# Designing a minibinder against a DUF86 protein

The target is a bacterial DUF86 domain-containing protein. Its site is a mostly helical surface where nonpolar side chains lie among charged ones.

Target sequence: MTLPLEREAVLPRIDGIRKNIQRLQKLGELPLEDFQEGDSFDLAQHHLRLALEGVFHISSHVLSRLPGGRAVEYREIAQKLGDLGVVEKKFAEERLVPMAKLRNLLVHHYADIDPKRLYITVKEHLSDIETFLRHMKTLLEHPEKFDLEVK

Starting binder, 91 residues: QSEDEIVNEVLARGPGLWIALPNPVIDRLFDVLAEIGRGASAEAVARELARIFGDLVASLARSGLDEDDKRESRESFLRLAPIILDVARRQ

Backbone model:
Amino acid sequence: MTLPLEREAVLPRIDGIRKNIQRLQKLGELPLEDFQEGDSFDLAQHHLRLALEGVFHISSHVLSRLPGGRAVEYREIAQKLGDLGVVEKKFAEERLVPMAKLRNLLVHHYADIDPKRLYITVKEHLSDIETFLRHMKTLLEHPEKFDLEVK
Amino acid sequence: QSEDEIVNEVLARGPGLWIALPNPVIDRLFDVLAEIGRGASAEAVARELARIFGDLVASLARSGLDEDDKRESRESFLRLAPIILDVARRQ
């Protein structure tokens, strides 16, 4: 059974991701010394986790509408987006898979997040999230490329 | 050039090169960037980068990572090191 893509599962999440990115961009303007301390570090982890969760929630919805797309774990979700051509395979492997690993790390409180790695992520890899959002908007505008309809 | 300006330049010139590096290597590389800001010579920076690379190779050899991941880490470092050296030489 093939169900349509639901705008209500996608567009509000895109908006939420963009708001989290805006907060992260502001935090990335800080010098590392200030970024890694106190409230700023906690807020960066919070906003990045929410942005990445949004990415994978949209991705899970998209995959649920595609033949052979079903996936449970975020790493598998990232891989399937590439395998099915929703995003470029190289982008999925080099950018989305590491996002899945980072999101899992941010959720599991027993692993220490390296402040420098988080800082690099905030300064260099928010554009990878923007690239994902562009693929999702293209999918909503041209669902026929995947034999899908949008409701 | 301040430490923050050095960090920003190196990040801008080597996008995507940090993702495959282990956390201890990232920490030591940021220490190198701080030393450049404090006036470390390019020769001192080159020696420390060589030391960090040797430690990276040794740690990868002991790791459970597959060979593609090990190669990606080594290659990322080798592409990043000349950028850091160039910044050091301009100080």

The site centres on the target's helical stretch from K116 to H125, together with D114 in the preceding loop and L32 on another helix. All structures and outcomes here are computed, and none is measured. Each trial alters the running best, initially the starting binder, and is compared with it.

## Trial 1: I19Q and N23R

Problem: Binder loop residue I19 rests against target P98 and H125. N23, in binder helix 2, touches target D114 and hydrogen-bonds to R117. What do I19Q and N23R do together?

Solution: The variant comes out far behind in the prediction, with no reliable pose. Lost nonpolar contact or a positive charge beside target R117 could be responsible, but this trial cannot separate them.

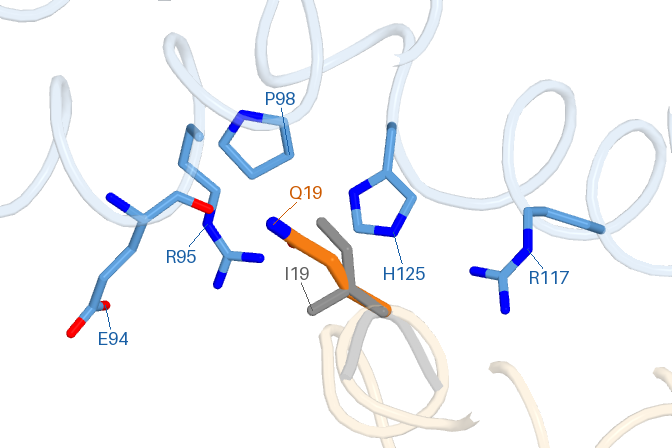
I19Q overlaid on the earlier pose near target P98 and H125, with the old side chain gray, the new one orange and target residues blue. These views use one predicted model apiece and draw its polar contacts as dashes; the text follows the consensus of the predictions, so the two can differ.

## Trial 2: N23Y

Problem: Binder N23 lies against target D114 and hydrogen-bonds to R117. How does N23Y fare?

Solution: It is far inferior by the score, and its placement is uncertain. Tyrosine can also form hydrogen bonds, but its ring probably holds the polar group too far out to replace asparagine's.

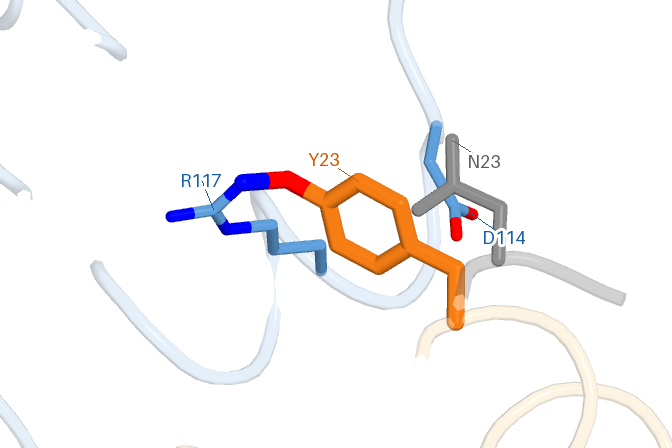
N23Y beside target D114 and R117.

## Trial 3: N8A and G14N

Problem: In binder helix 1, N8 hydrogen-bonds to target K123, while G14 has no lasting target contact. What follows from N8A and G14N?

Solution: The pair falls far behind in the prediction and yields no dependable complex. Alanine cannot make the side-chain hydrogen bond, and replacing glycine may strain the end of the helix. Either could matter.

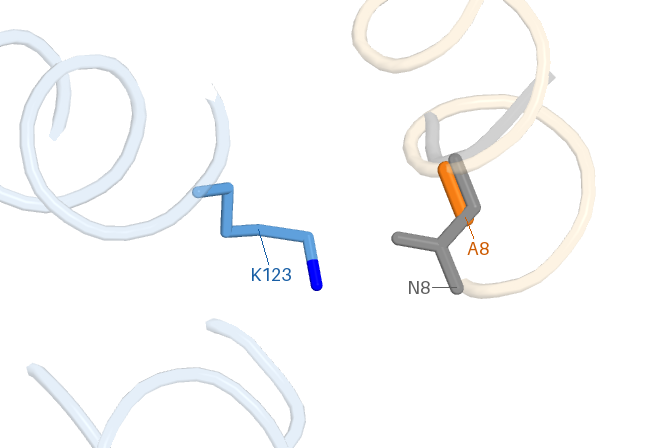
N8A overlaid on the earlier pose, with target K123.

## Trial 4: V7I and D27N

Problem: V7 in binder helix 1 grazes target Y119, and D27 in binder helix 2 sits near target D114, another negative charge. How do V7I and D27N compare?

Solution: This variant comes out far ahead in the prediction and becomes the running best. Binder I7 meets target L32, and binder N27 hydrogen-bonds to target D114 and K116, although binder L11 loses contact with target E124. The amide plausibly turns repulsion into hydrogen bonding, while isoleucine adds nonpolar contact. Both substitutions carry forward, and neither can be credited alone.

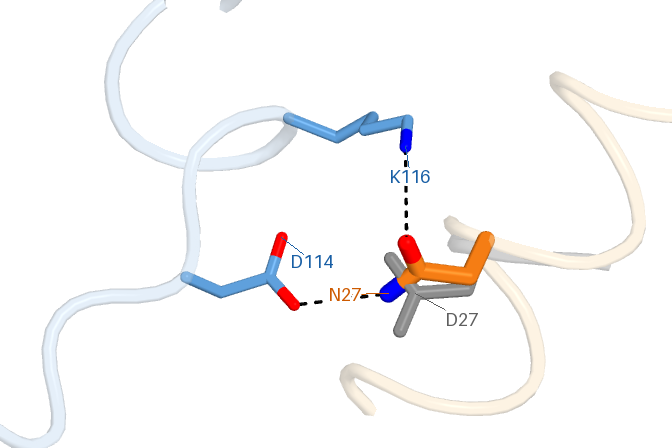
D27N with target D114 and K116.

## Trial 5: D4W and N8E

Problem: In binder helix 1, D4 lies against target P31, and N8 hydrogen-bonds to target K123 in the starting model. What is the effect of D4W with N8E?

Solution: The result is far inferior by the score, with no trustworthy pose. Tryptophan may be too bulky beside target P31. Glutamate could in principle pair with target K123, so its part is unclear.

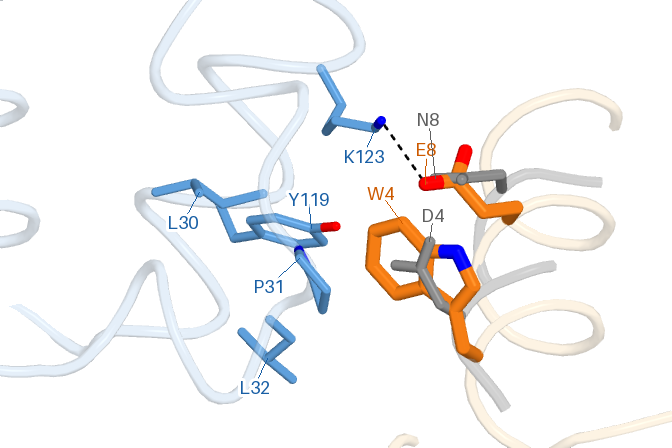
D4W and N8E near target P31, L32, Y119 and K123.

## Trial 6: I19R and L21W

Problem: In the binder loop, I19 touches target P98 and H125, and both I19 and L21 make backbone hydrogen bonds to target R117. Where do I19R and L21W leave the design?

Solution: They leave it far behind in the prediction, without a settled position. Arginine may be repelled by target R95 and R117, and tryptophan may push the loop out of shape.

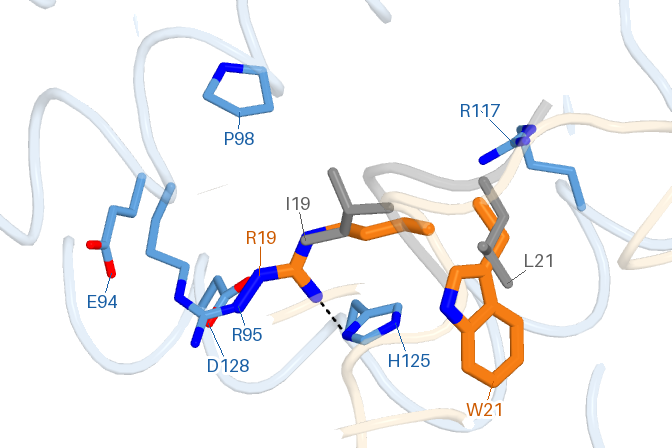
I19R and L21W near target R95, P98, R117 and H125.

## Trial 7: W18Y

Problem: Binder loop residue W18 leans on target I120. What happens when W18Y exchanges one aromatic side chain for another?

Solution: By the score, the variant is far inferior, and no clear pose emerges. Tyrosine's smaller ring probably cannot cover target I120 or support the loop as tryptophan does.

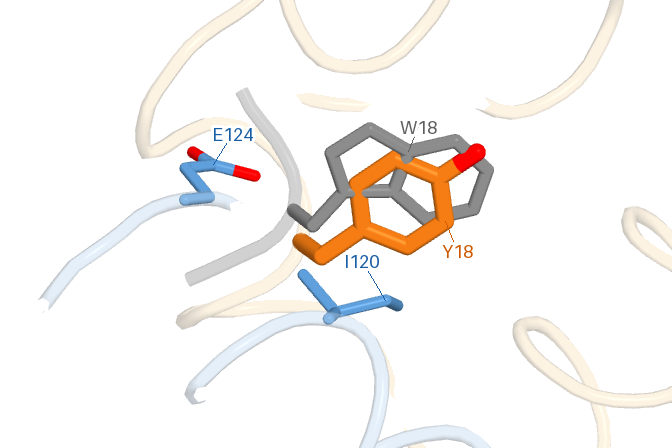
W18Y with target I120 and E124.

## Trial 8: N23R

Problem: Binder N23 still touches target D114 and hydrogen-bonds to R117. What does N23R do on its own?

Solution: It lands far behind in the prediction, with no reliable placement. As tyrosine also does poorly here, the position seems to need a compact polar group, and arginine may additionally repel target R117. This substitution could explain trial 1, though it does not show that I19Q is harmless.

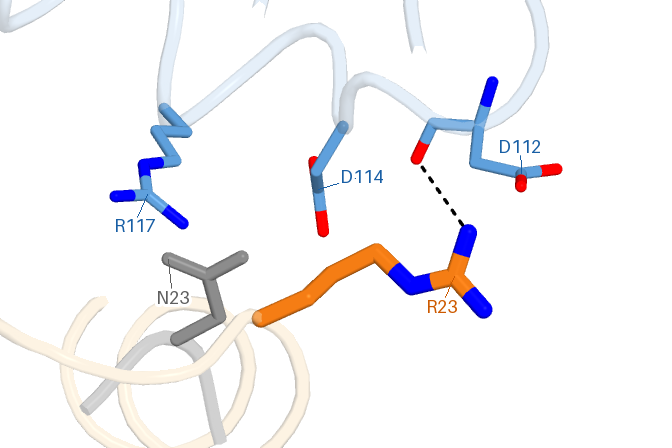
N23R near target D112, D114 and R117.

## Trial 9: I19D

Problem: Binder I19 contacts target P98 and H125 and has a backbone hydrogen bond to R117. How does the design respond to I19D?

Solution: The variant is superior by the score and becomes the running best. Binder D19 forms a salt bridge with target R95 and a hydrogen bond to H125, while binder W18 gains a backbone hydrogen bond to target R117. These gains appear to outweigh the lost nonpolar contact and the nearby negative charge of target E124. Neither glutamine nor arginine, tried here earlier, could form that salt bridge.

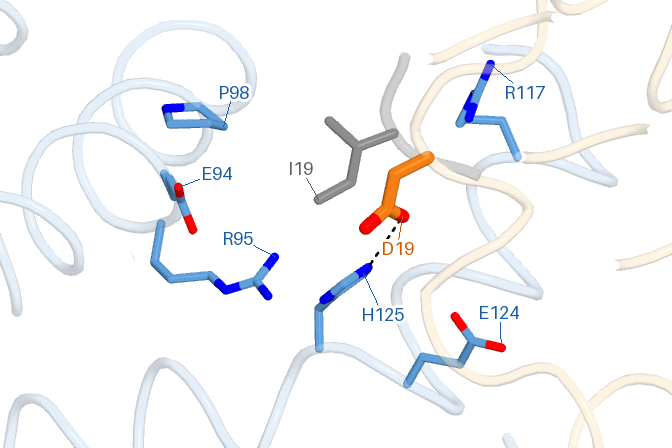
I19D among target R95, P98, R117, E124 and H125.

## Trial 10: N27G and F30I

Problem: In binder helix 2, N27 hydrogen-bonds to target D114, and F30 nestles among target L32, K116 and I120. What comes of N27G and F30I?

Solution: The prediction puts the pair far behind, and the modelled complex is unreliable. Glycine removes the amide and tends to loosen helices, while isoleucine offers less surface than phenylalanine. Either or both may cause the loss.

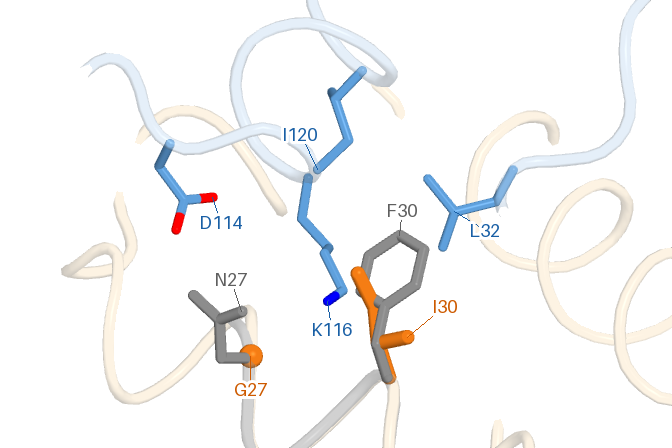
N27G and F30I overlaid on the earlier pose, with target L32, D114, K116 and I120.

## Trial 11: P22Q

Problem: Binder P22, in the loop just before helix 2, only brushes target R117. Does P22Q make a difference?

Solution: It proves far inferior by the score, with no convincing pose. So light a contact does not explain the drop. Proline's rigidity may hold binder L21 and N23 in place for their hydrogen bonds.

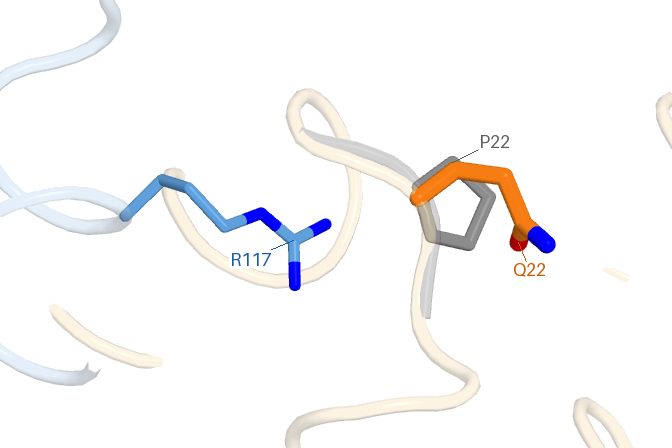
P22Q overlaid on the earlier pose, beside target R117.

## Trial 12: P15K and A40R

Problem: Binder loop residue P15 makes only faint contact with target E124, and A40, in another binder loop, has no regular target partner. How do P15K and A40R fare?

Solution: They come out ahead in the prediction, and both join the running best. Binder K15 lies against target E124, binder L11 gains contact with target Y119, and binder R40 still lacks a steady partner. Lysine's charge may suit its acidic neighbour, although no salt bridge appears and an indirect effect of A40R remains possible.

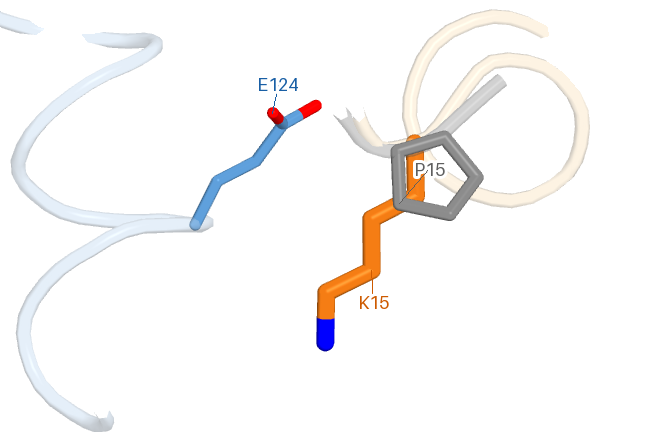
P15K beside target E124.

## Trial 13: D19Q and N23E

Problem: Binder D19 pairs with target R95, hydrogen-bonds to H125 and sits near the like charge of E124. Binder N23 engages target D114 and R117. What do D19Q and N23E bring?

Solution: This variant is far inferior by the score and cannot be placed with confidence. Glutamine gives up the charge needed for the salt bridge, while glutamate is longer than asparagine and may repel target D114.

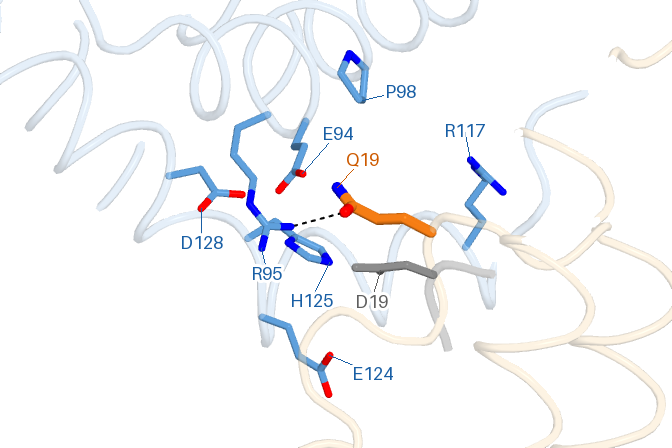
D19Q among target R95, R117, E124 and H125.

## Trial 14: L21D and P22W

Problem: In the binder loop, L21 makes a backbone hydrogen bond to target R117, which binder P22 touches lightly. What results from L21D with P22W?

Solution: The design drops far behind in the prediction, its pose unresolved. Losing proline may be enough, as trial 11 suggests, so the effect of aspartate is unknown.

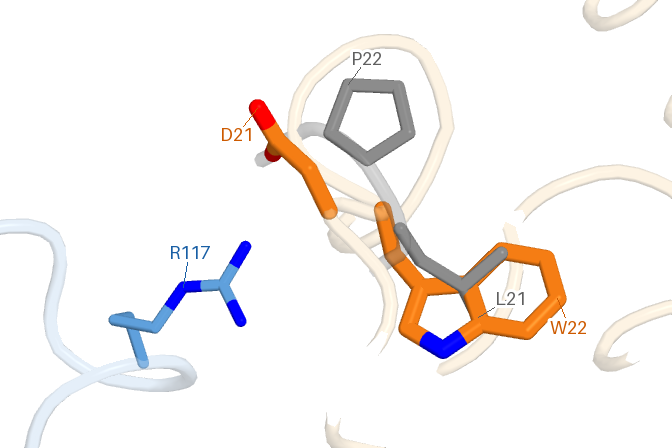
L21D and P22W overlaid on the earlier pose, with target R117.

## Trial 15: G16K and L21E

Problem: Binder loop residues G16 and L21 make backbone hydrogen bonds to target E124 and R117, respectively. How do G16K and L21E compare?

Solution: By the score they are far inferior, and no dependable pose is found. Each new charge complements its target neighbour, but backbone bonds depend on loop shape, which glycine's flexibility or leucine's nonpolar side chain may maintain.

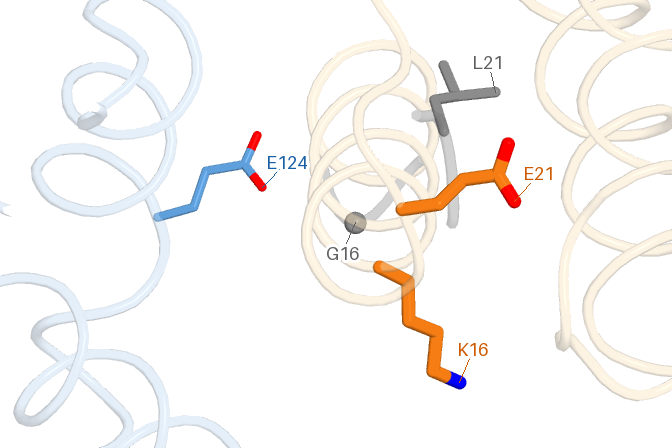
G16K and L21E overlaid on the earlier pose, with target E124.

## What this target wants from a binder

The best design overall comes from trial 12. It carries V7I, P15K, I19D, D27N and A40R, has a confidently modelled interface, and comes out far ahead of the start in the prediction.

Final binder: QSEDEIINEVLARGKGLWDALPNPVINRLFDVLAEIGRGRSAEAVARELARIFGDLVASLARSGLDEDDKRESRESFLRLAPIILDVARRQ

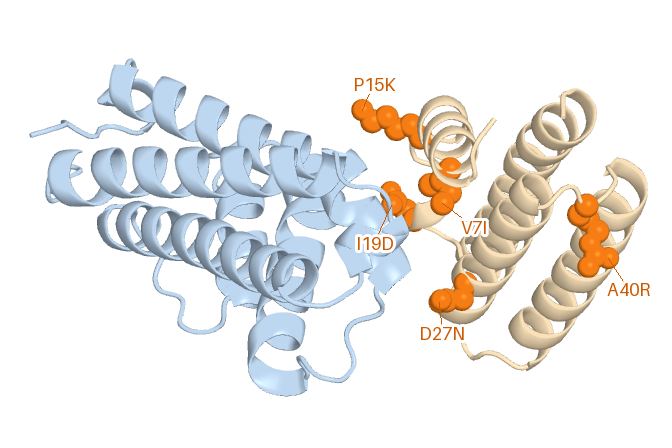
The final complex, with the target pale blue, the binder pale orange and side chains that differ from the start as orange spheres.

The predictions favor nonpolar cover for target I120 from binder W18, I26 and F30. Binder I7 and F30 also meet target L32, and binder L11 lies along target Y119 and K123.

Around this patch, they favor short polar side chains on the binder: aspartate at 19 for target R95 and H125, asparagine at 23 for target R117, and neutral asparagine at 27 for target D114. Binder K15 beside target E124 also fits, though I19D is the only gain tested alone.

They also favor keeping binder G16, L21 and P22, which probably shape the loop for its backbone hydrogen bonds to target E124 and R117. The clearest things to avoid in the binder are large side chains at 23, a smaller ring at 18 and loss of proline at 22. Paired substitutions also suggest caution with changes at 4, 8 and 30, and with negative charge beside target D114.